# Shaping a minibinder for a Streptomyces DNA-binding protein

Our target is a sigma factor-like helix-turn-helix DNA-binding protein from an unclassified Streptomyces. The site is an exposed strand edge, flanked by loops and helices, where a binder can lay a strand of its own.

Here is the target: MTTQQDARPAAVYRLFDEAGRVLYIGSAYDPARRCKAHRGKDWWPQVAGRSDEWHPSRTAAYLAETKAIRRERPPANRIDGPGAVCVMPTRRRRNPSSATYVLSGLAAHLEALESEPPEERARQLGELLDDVTLAIRRGRQRAVRQMREDDGLTYREISDRLGISFGRVRQILAEDLGSPSHSAVPQTIEG

And here is our starting minibinder, 63 residues long: GLILVVQASFIDKKGTYHYEEYWFALEDGRLSRKQERRLRRILSRVRREARAEPPIDIYKEEV

Co-folded model of the target and the binder:
């Protein structure tokens, strides 16, 4: 039985050398962050690219990762890759965040829906709107929580910085967005 | 050194979302012929696999 924790998207990522050969396959909620953990490996200097294949849950990503490793047999998953010089950008730069991932994928998805019949297109657009709305609400709530917890800001300070009312700050923090790791009240939501 | 960064986001024909990023170390601000062939193959594959014309970003970055 799948838990709600598995609903968060995760990626199977592949690391390539400059010839395009797959060196390593892994999975993560945040592949860019996970790749930083590989920087100390002997094979890391060979890395010249990454691809992320997104799955609807961590469990789905794990199953796909296992299958991909068996099929593609990347040498670094066996620990015996030789070193080669390759430069990966290491300075702080834009990496896709969850918001960037959603926005870049949204445009491509909307474009793809133009080829669907009108009834199915309307149904899928409705589902997309719900998904995007939930993702935005979760991202906003996380950000306001970080302002309180990491930056130590009061509701008034958050209100002033964001240009929203006290009440709105409280509403954002109180939203029940259906995450077991973040939700205080498990309950059935009537549509 | 200077690199060329290539980023592609697309939904494939099965409906799966992909993000890809590649780094090419530049010599004198230019790709080698080998690197050009590899980039061309990457772009052709991405366009072939994508359900619709994918957004592709290409830019230079100092590292």
């Amino acid at each position: 039985m799948t838990t709600q924790q598995d609903a968060r998207p995760a990626a199977v990522y592949r690391l390539f050398d400059e010839a395009g050969r797959v060196l390593y396959i892994g999975s993560a909620y945040d592949p860019a962050r996970r790749c930083k953990a590989h920087r100390g490996k002997d094979w890391w200097p060979q890395v010249a690219g990454r691809s992320d294949e997104w799955h609807p849950s961590r469990t789905a990503a794990y199953l796909a990762e296992t299958k991909a490793i068996r099929r593609e047999r990347p040498p670094a998953n066996r620990i015996d890759g030789p070193g080669a010089v390759c430069v990966m950008p290491t300075r702080r730069r834009r990496n896709p965040s969850s918001a960037t991932y959603v926005l870049s994928g949204l445009a491509a998805h909307l474009e793809a829906l133009e080829s669907e019949p009108p009834e199915e297109r309307a149904r899928q657009l409705g589902e997309l709107l719900d998904d995007v709305t939930l993702a935005i609400r979760r991202g906003r709530q996380r950000a306001v929580r970080q302002m309180r917890e990491d930056d130590g800001l009061t509701y008034r300070e958050i209100s002033d910085r964001l240009g929203i009312s006290f009440g709105r700050v409280r509403q954002i923090l109180a939203e029940d967005l259906g995450s077991p790791s973040h939700s205080a009240v498990p309950q059935t939501i009537e549509g | 050194g200077l690199i060329l960064v290539v980023q592609a986001s697309f939904i494939d024909k099965k409906g799966t979302y992909h993000y890809e990023e590649y780094w090419f170390a530049l010599e004198d601000g230019r790709l080698s012929r080998k690197q050009e062939r590899r980039l061309r193959r990457i772009l052709s594959r991405v366009r072939r696999e994508a359900r619709a014309e994918p957004p592709i970003d290409i830019y230079k970055e100092e590292v």

Every structure and every effect on binding that follows is computed, and none is measured.

At the start, the binder's second strand pairs with that edge: its Y17, Y19, E21 and W23 make backbone hydrogen bonds to target W54, D52, R50 and A48, respectively. Binder R38 reaches from a helix to target E18, while the binder's first and third strands meet the target loop spanning P89 to R93. Each candidate makes swaps in the best binder so far, which we'll call the working design.

## 1. Y17->R, Y19->L and R51->Y

Consider Y17->R, Y19->L and R51->Y, which together are predicted to worsen binding. Binder Y17 lies against target W54 and Y101, and Y19 against target D52 and P96, while binder R51 has no steady partner. The candidate cannot be placed reliably, perhaps because the pairing strand misses those rings. We keep the start.

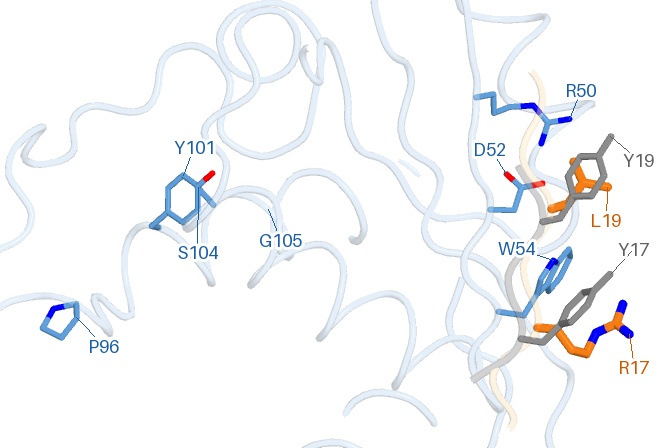
Y17->R and Y19->L, with old side chains gray, new ones orange, and target residues including D52, W54 and Y101 blue. Each close-up shows one of several predicted models, with close polar atoms joined by dashes; some don't hold up in repeat predictions, and the text doesn't count them.

## 2. Y17->H, Y19->K and Y59->D

Y17->H, Y19->K and Y59->D in the binder: likely a poorer binder than the working design, by prediction. The same tyrosines go, along with Y59, which hydrogen-bonds to target R93. No dependable pose emerges, so we cannot divide the blame.

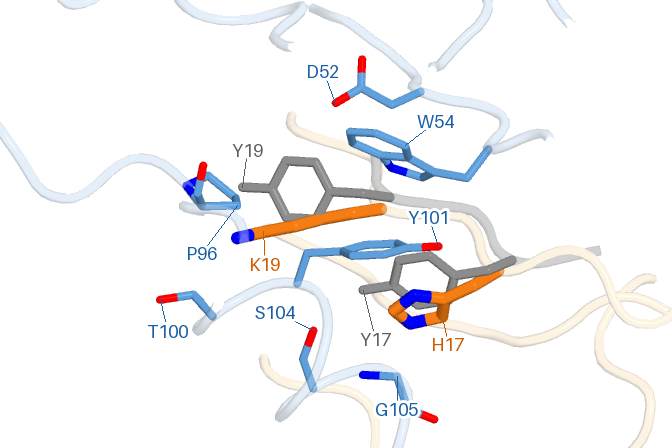
Y17->H and Y19->K, laid onto the earlier pose, near target D52, W54 and P96.

## 3. Y19->T

If Y19->T is made, the binder is predicted to bind better. Threonine keeps the backbone bond to target D52 and trades the ring's packing for hydrogen bonds to target D52 and W54. Its branched side chain suits a strand, and its hydroxyl plausibly suits these partners. The pose shifts, costing binder I3 and W23 their contacts around target P89, yet this becomes the working design.

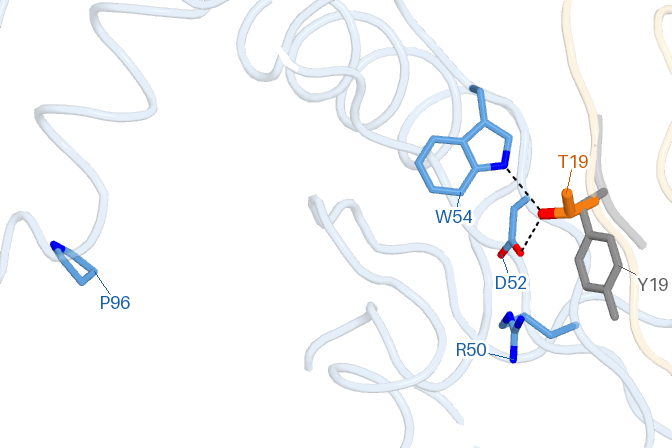
Y19->T beside target R50, D52, W54 and P96.

## 4. T19->F, W23->F and R38->Y

Consider T19->F, W23->F and R38->Y, which are expected to worsen binding greatly. They remove the threonine hydroxyl, shrink the ring covering target V47 to G49, and replace the arginine bonded to the backbone of target E18. Any of these could matter, since the resulting pose is uncertain.

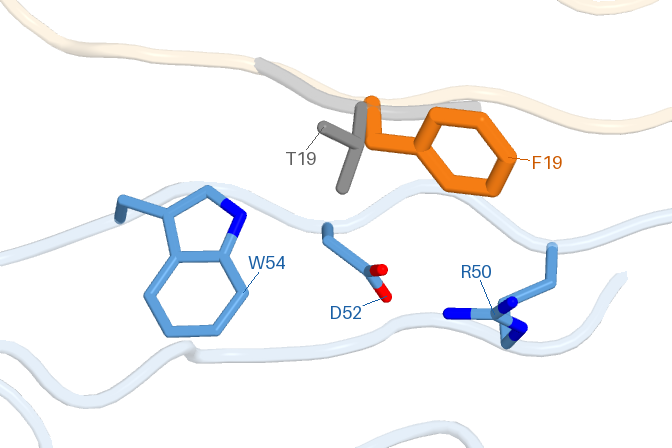
T19->F beside target R50, D52 and W54.

## 5. E21->K

E21->K in the binder: a far poorer predicted binder. Binder E21 pairs through its backbone with target R50, and the lysine version has no reliable placement. A positive charge next to that arginine is a likely cause.

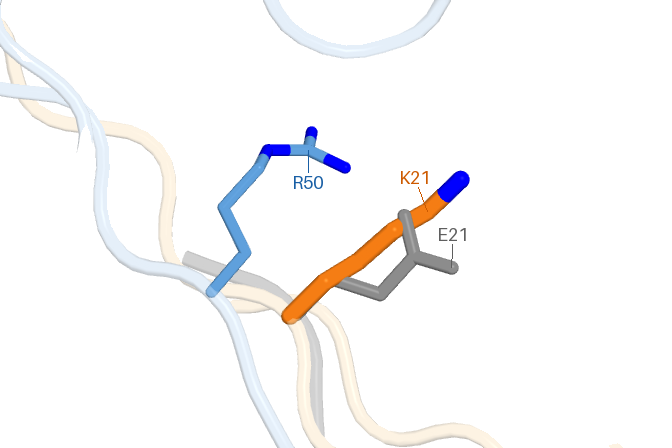
E21->K, laid onto the earlier pose, with target R50.

## 6. H18->Y, T19->F and E20->Q

If we make H18->Y, T19->F and E20->Q, the binder is expected to bind far better. Binder Y18 and Q20 keep their predecessors' packing against target E53 and S51, respectively, and add hydrogen bonds to them. F19 gives up the threonine's side-chain bonds but rests against target D52, still paired by its backbone. The pose shifts, bringing binder W23 against target W44.

The new hydrogen bonds may outweigh those lost, though no swap is tested alone. All three enter the working design.

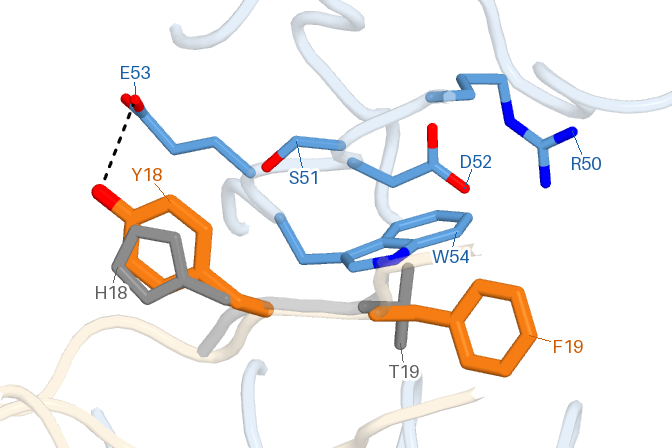
T19->F and H18->Y along target R50 to W54, with the old binder laid onto the new pose.

## 7. E21->D

Consider E21->D, which sharply worsens predicted binding. In the working design, E21 now forms a salt bridge with target R50. Aspartate keeps the charge but is one carbon shorter, and the pose becomes unreliable. Reach seems to matter as well as charge.

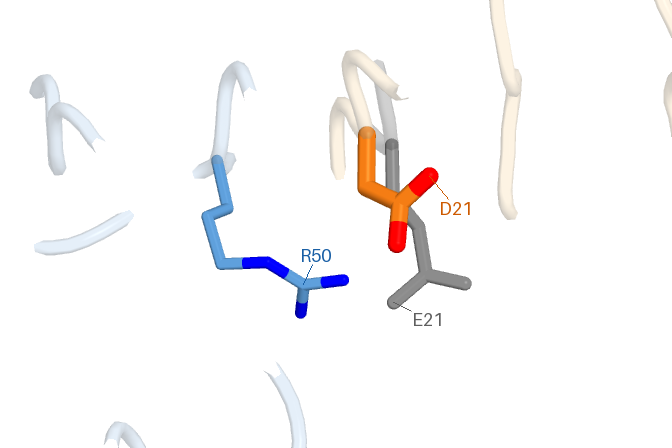
E21->D, overlaid on the earlier pose, with target R50.

## 8. D57->E

D57->E in the binder: predicted to be poorer than the working design. Neither side chain at this third-strand position holds a steady contact with the target. The pose shifts, but the contacts don't explain the loss.

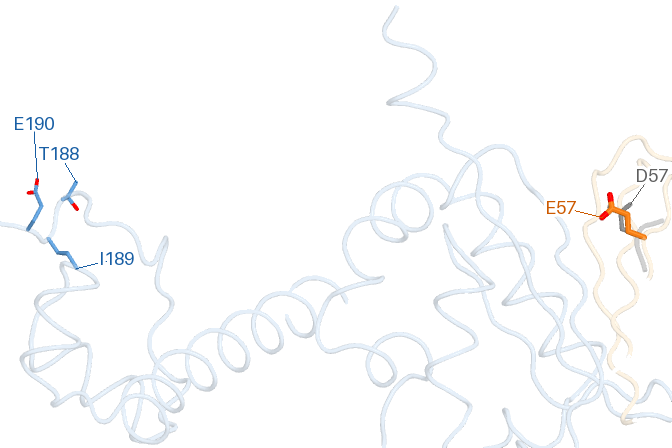
D57->E, shown with target T188, I189 and E190.

## 9. Y18->N, F19->K and Q20->M

If Y18->N, F19->K and Q20->M are made, modelled binding is far worse. The old residues sit against target E53, D52 and S51, and their replacements yield no trustworthy pose. Losing two strand-favoring aromatic residues may undermine the pairing.

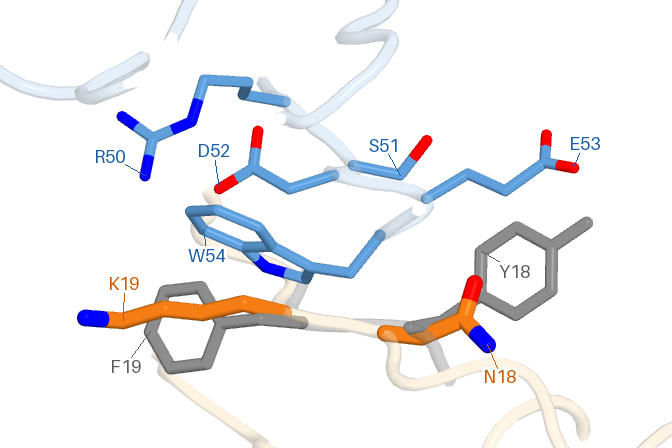
F19->K and Y18->N along target R50 to W54.

## 10. R38->E

Consider R38->E, which is computed to weaken binding severely. Binder R38 leans on target E18 and hydrogen-bonds to the backbones of target E18 and A48. Glutamate cannot donate those bonds and would bring acid close to acid, which may be why no convincing pose appears.

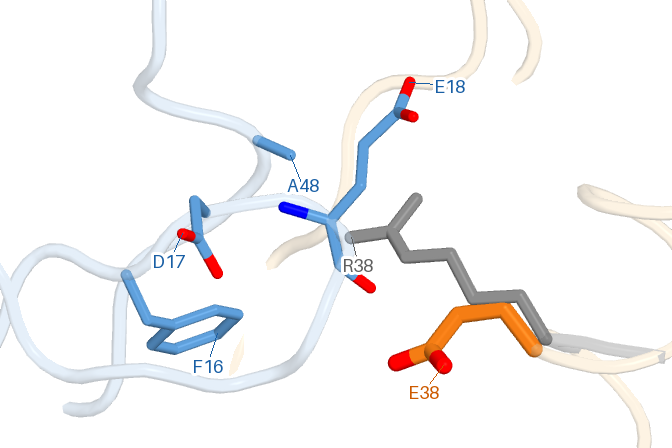
R38->E, laid onto the earlier pose, near target F16, D17, E18 and A48.

## 11. Y18->N, Q20->R and E53->D

Y18->N, Q20->R and E53->D in the binder: a far poorer binder, by prediction. N18 only grazes target D52 and E53, losing the tyrosine's hydrogen bond. R20 still touches target S51 but no longer bonds to it. The binder's own position 53, in a loop, has no steady contact either way. The strand losses probably dominate, although binder F19 gains contact with target R50.

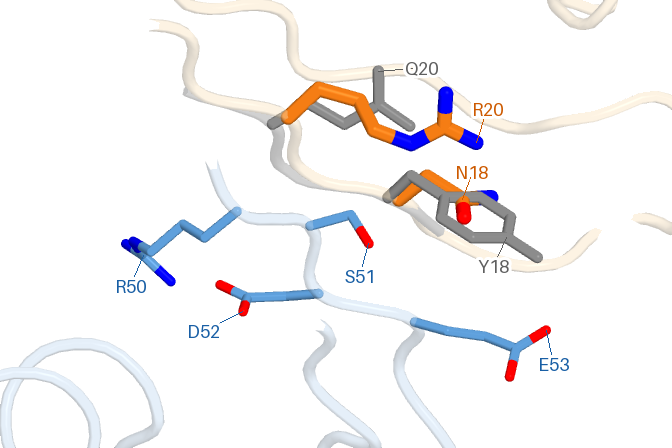
Q20->R and Y18->N along target R50 to E53, with the old binder laid onto the new pose.

## 12. F19->T, Q20->M and A25->P

If F19->T, Q20->M and A25->P are made, the binder is predicted to bind better. T19 regains its hydrogen bonds to target D52 and W54. M20 lies against target S51 without glutamine's hydrogen bond, and binder position 25 has no steady partner before or after.

As the pose shifts, binder I3 and V5 meet target P89 and binder Q7 meets target R93, while binder Y22 leaves target F16. Candidate 3 suggests that threonine contributes, but it isn't isolated here. We carry all three swaps forward.

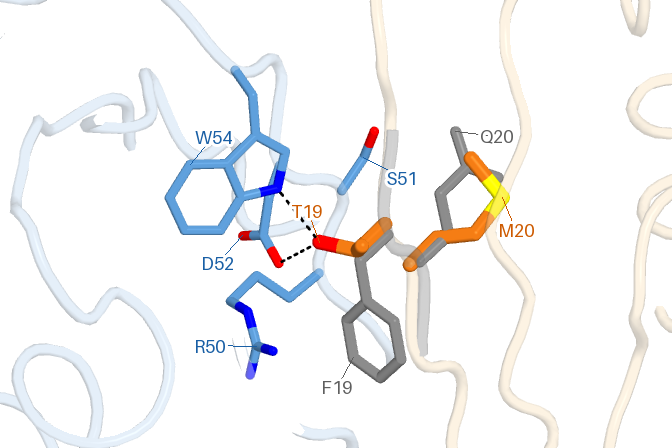
F19->T and Q20->M near target S51, D52 and W54, with the old binder laid onto the new pose.

## 13. E21->D, R38->M and Y59->F

Consider E21->D, R38->M and Y59->F, which are predicted to make binding much worse. D21 keeps the salt bridge to target R50 but sits near the like charge of target D52. M38 touches target E18 and G20 without arginine's backbone bonds. F59 rests against target R91 as tyrosine does, so suspicion falls on the first two swaps.

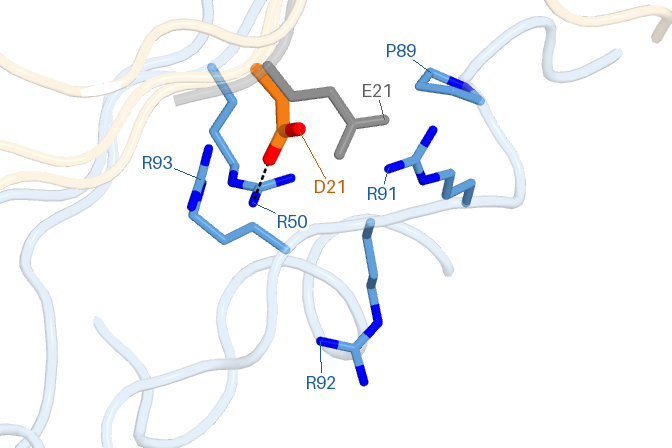
E21->D with target R50, P89 and R91 to R93.

## 14. E21->Q, R38->W and E61->D

E21->Q, R38->W and E61->D in the binder: expected to fall far below the working design. Q21 loses the salt bridge. W38 covers target F16, E18 and G20 but makes no hydrogen bonds. Binder E61 bonds to target T90 and the backbone of R91, whereas the shorter D61 loses hold of that loop, as does the first strand. Added packing apparently cannot repay these losses.

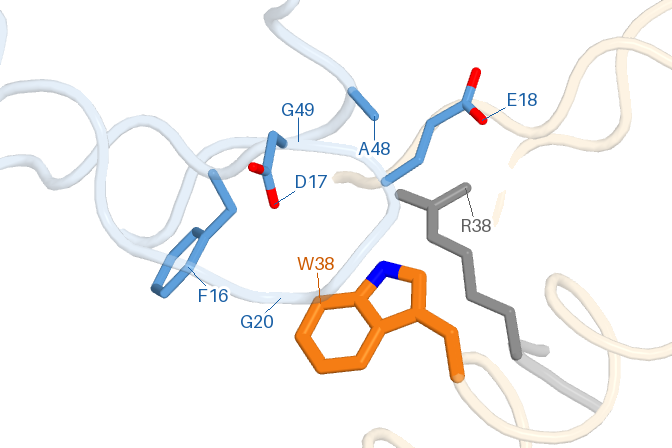
R38->W among target F16, E18, G20 and A48.

## 15. Y18->M, R38->Y and Y59->D

If we make Y18->M, R38->Y and Y59->D, computed binding is far worse. M18 still touches target E53 and adds D52. Y38 bonds to the backbone of target D17 instead of E18 and A48. D59 loses contact with target R91, and the first strand slips off the same loop. The damage may well be shared.

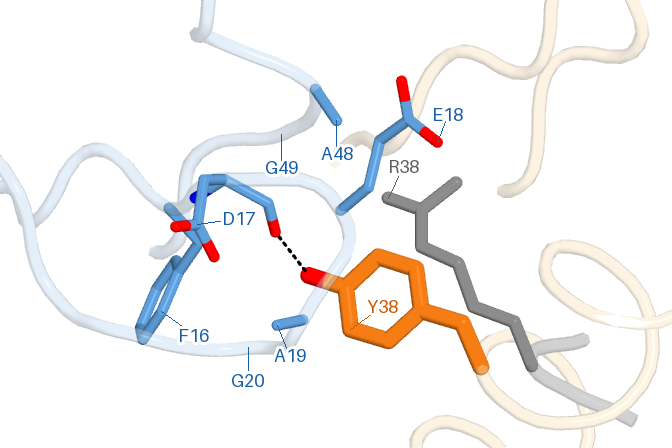
R38->Y beside target F16 to G20, A48 and G49.

## 16. E21->M

Consider E21->M, which greatly worsens predicted binding. Methionine preserves the backbone bond to target R50 but cannot form the salt bridge, and the shifted pose loses the first strand's contacts with target P89 and R93. Taken with candidate 7, this suggests the position needs both length and negative charge.

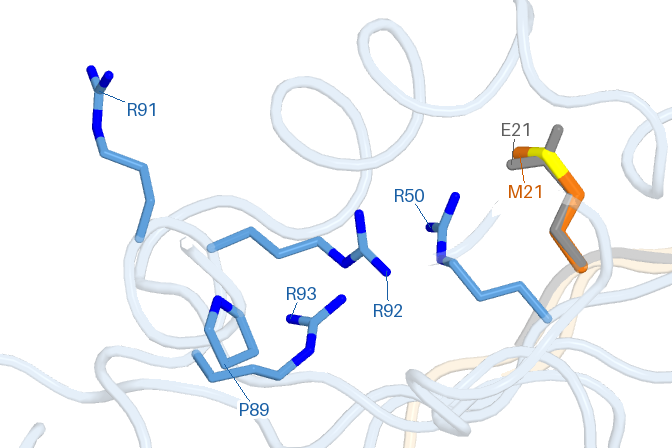
E21->M with target R50, P89 and R91 to R93.

## 17. S9->L, I11->V and R51->N

S9->L, I11->V and R51->N in the binder: a much poorer predicted binder. In the working design, S9 brushes target R93, I11 rests on target S104, and R51 lies against target A108 and forms a salt bridge with target E111. None of the replacements holds a contact, and the binder adopts a different pose. Losing its grip on this helical patch is a plausible reason.

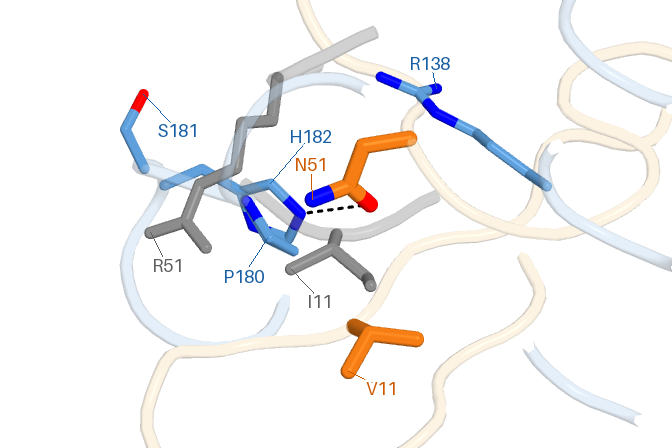
R51->N and I11->V with target R138 and P180 to H182, the old binder laid onto the new pose.

## 18. S9->Q

If S9->Q is made, the binder is expected to bind far worse. Serine's light touch on target R93 disappears, and binder I3, V5 and Q7 leave that loop. Gains elsewhere, including a salt bridge from binder K34 to target E18, don't compensate. Perhaps a small side chain lets the first strand settle, though so faint a contact explains little by itself.

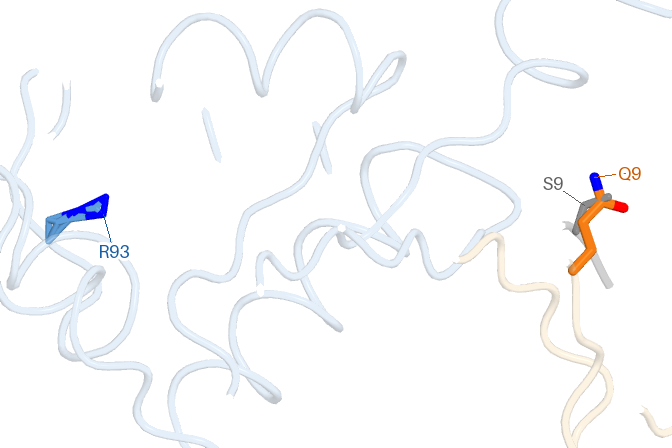
S9->Q with target R93.

## What this target wants

The best design overall is candidate 12: GLILVVQASFIDKKGTYYTMEYWFPLEDGRLSRKQERRLRRILSRVRREARAEPPIDIYKEEV

It carries H18->Y, Y19->T, E20->M and A25->P. Its predicted binding is far better than the start's, and its interface is modelled with confidence.

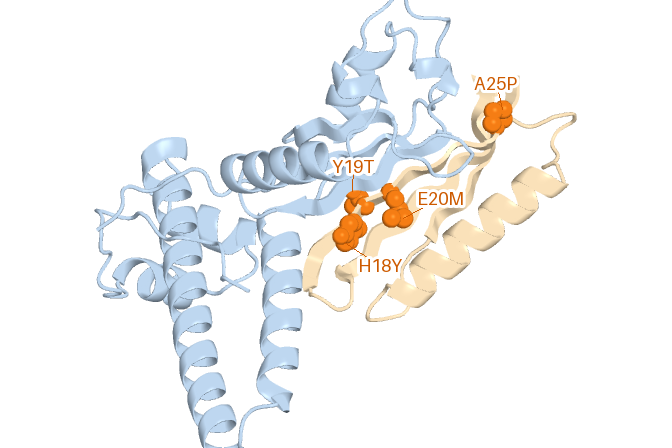
The final complex, with the target pale blue, the binder pale orange, and side chains that differ from the start as orange spheres.

The predictions favor a binder strand, positions 17 to 23, paired with the target edge from A48 to W54. Along it, they favor aromatic residues at 17, 18 and 23, although none is tested alone. Threonine at 19 supplies hydrogen bonds to target D52 and W54, but phenylalanine there also appears in an improved design, as do both glutamine and methionine at 20.

The clearest preferences are for glutamate at binder 21, with the reach and charge for target R50, and arginine at binder 38, donating hydrogen bonds to the target backbone. Around this core, binder I3, V5, Q7, Y59 and E61 hold the target's P89 to R93 loop, while binder I11 and R51 meet its helical patch.

The predictions advise against shortening, neutralizing or reversing the charge of binder E21, replacing R38, or enlarging S9. Even binder D57, with no steady contact, fares worse when lengthened, so after any swap, look at how the whole binder sits.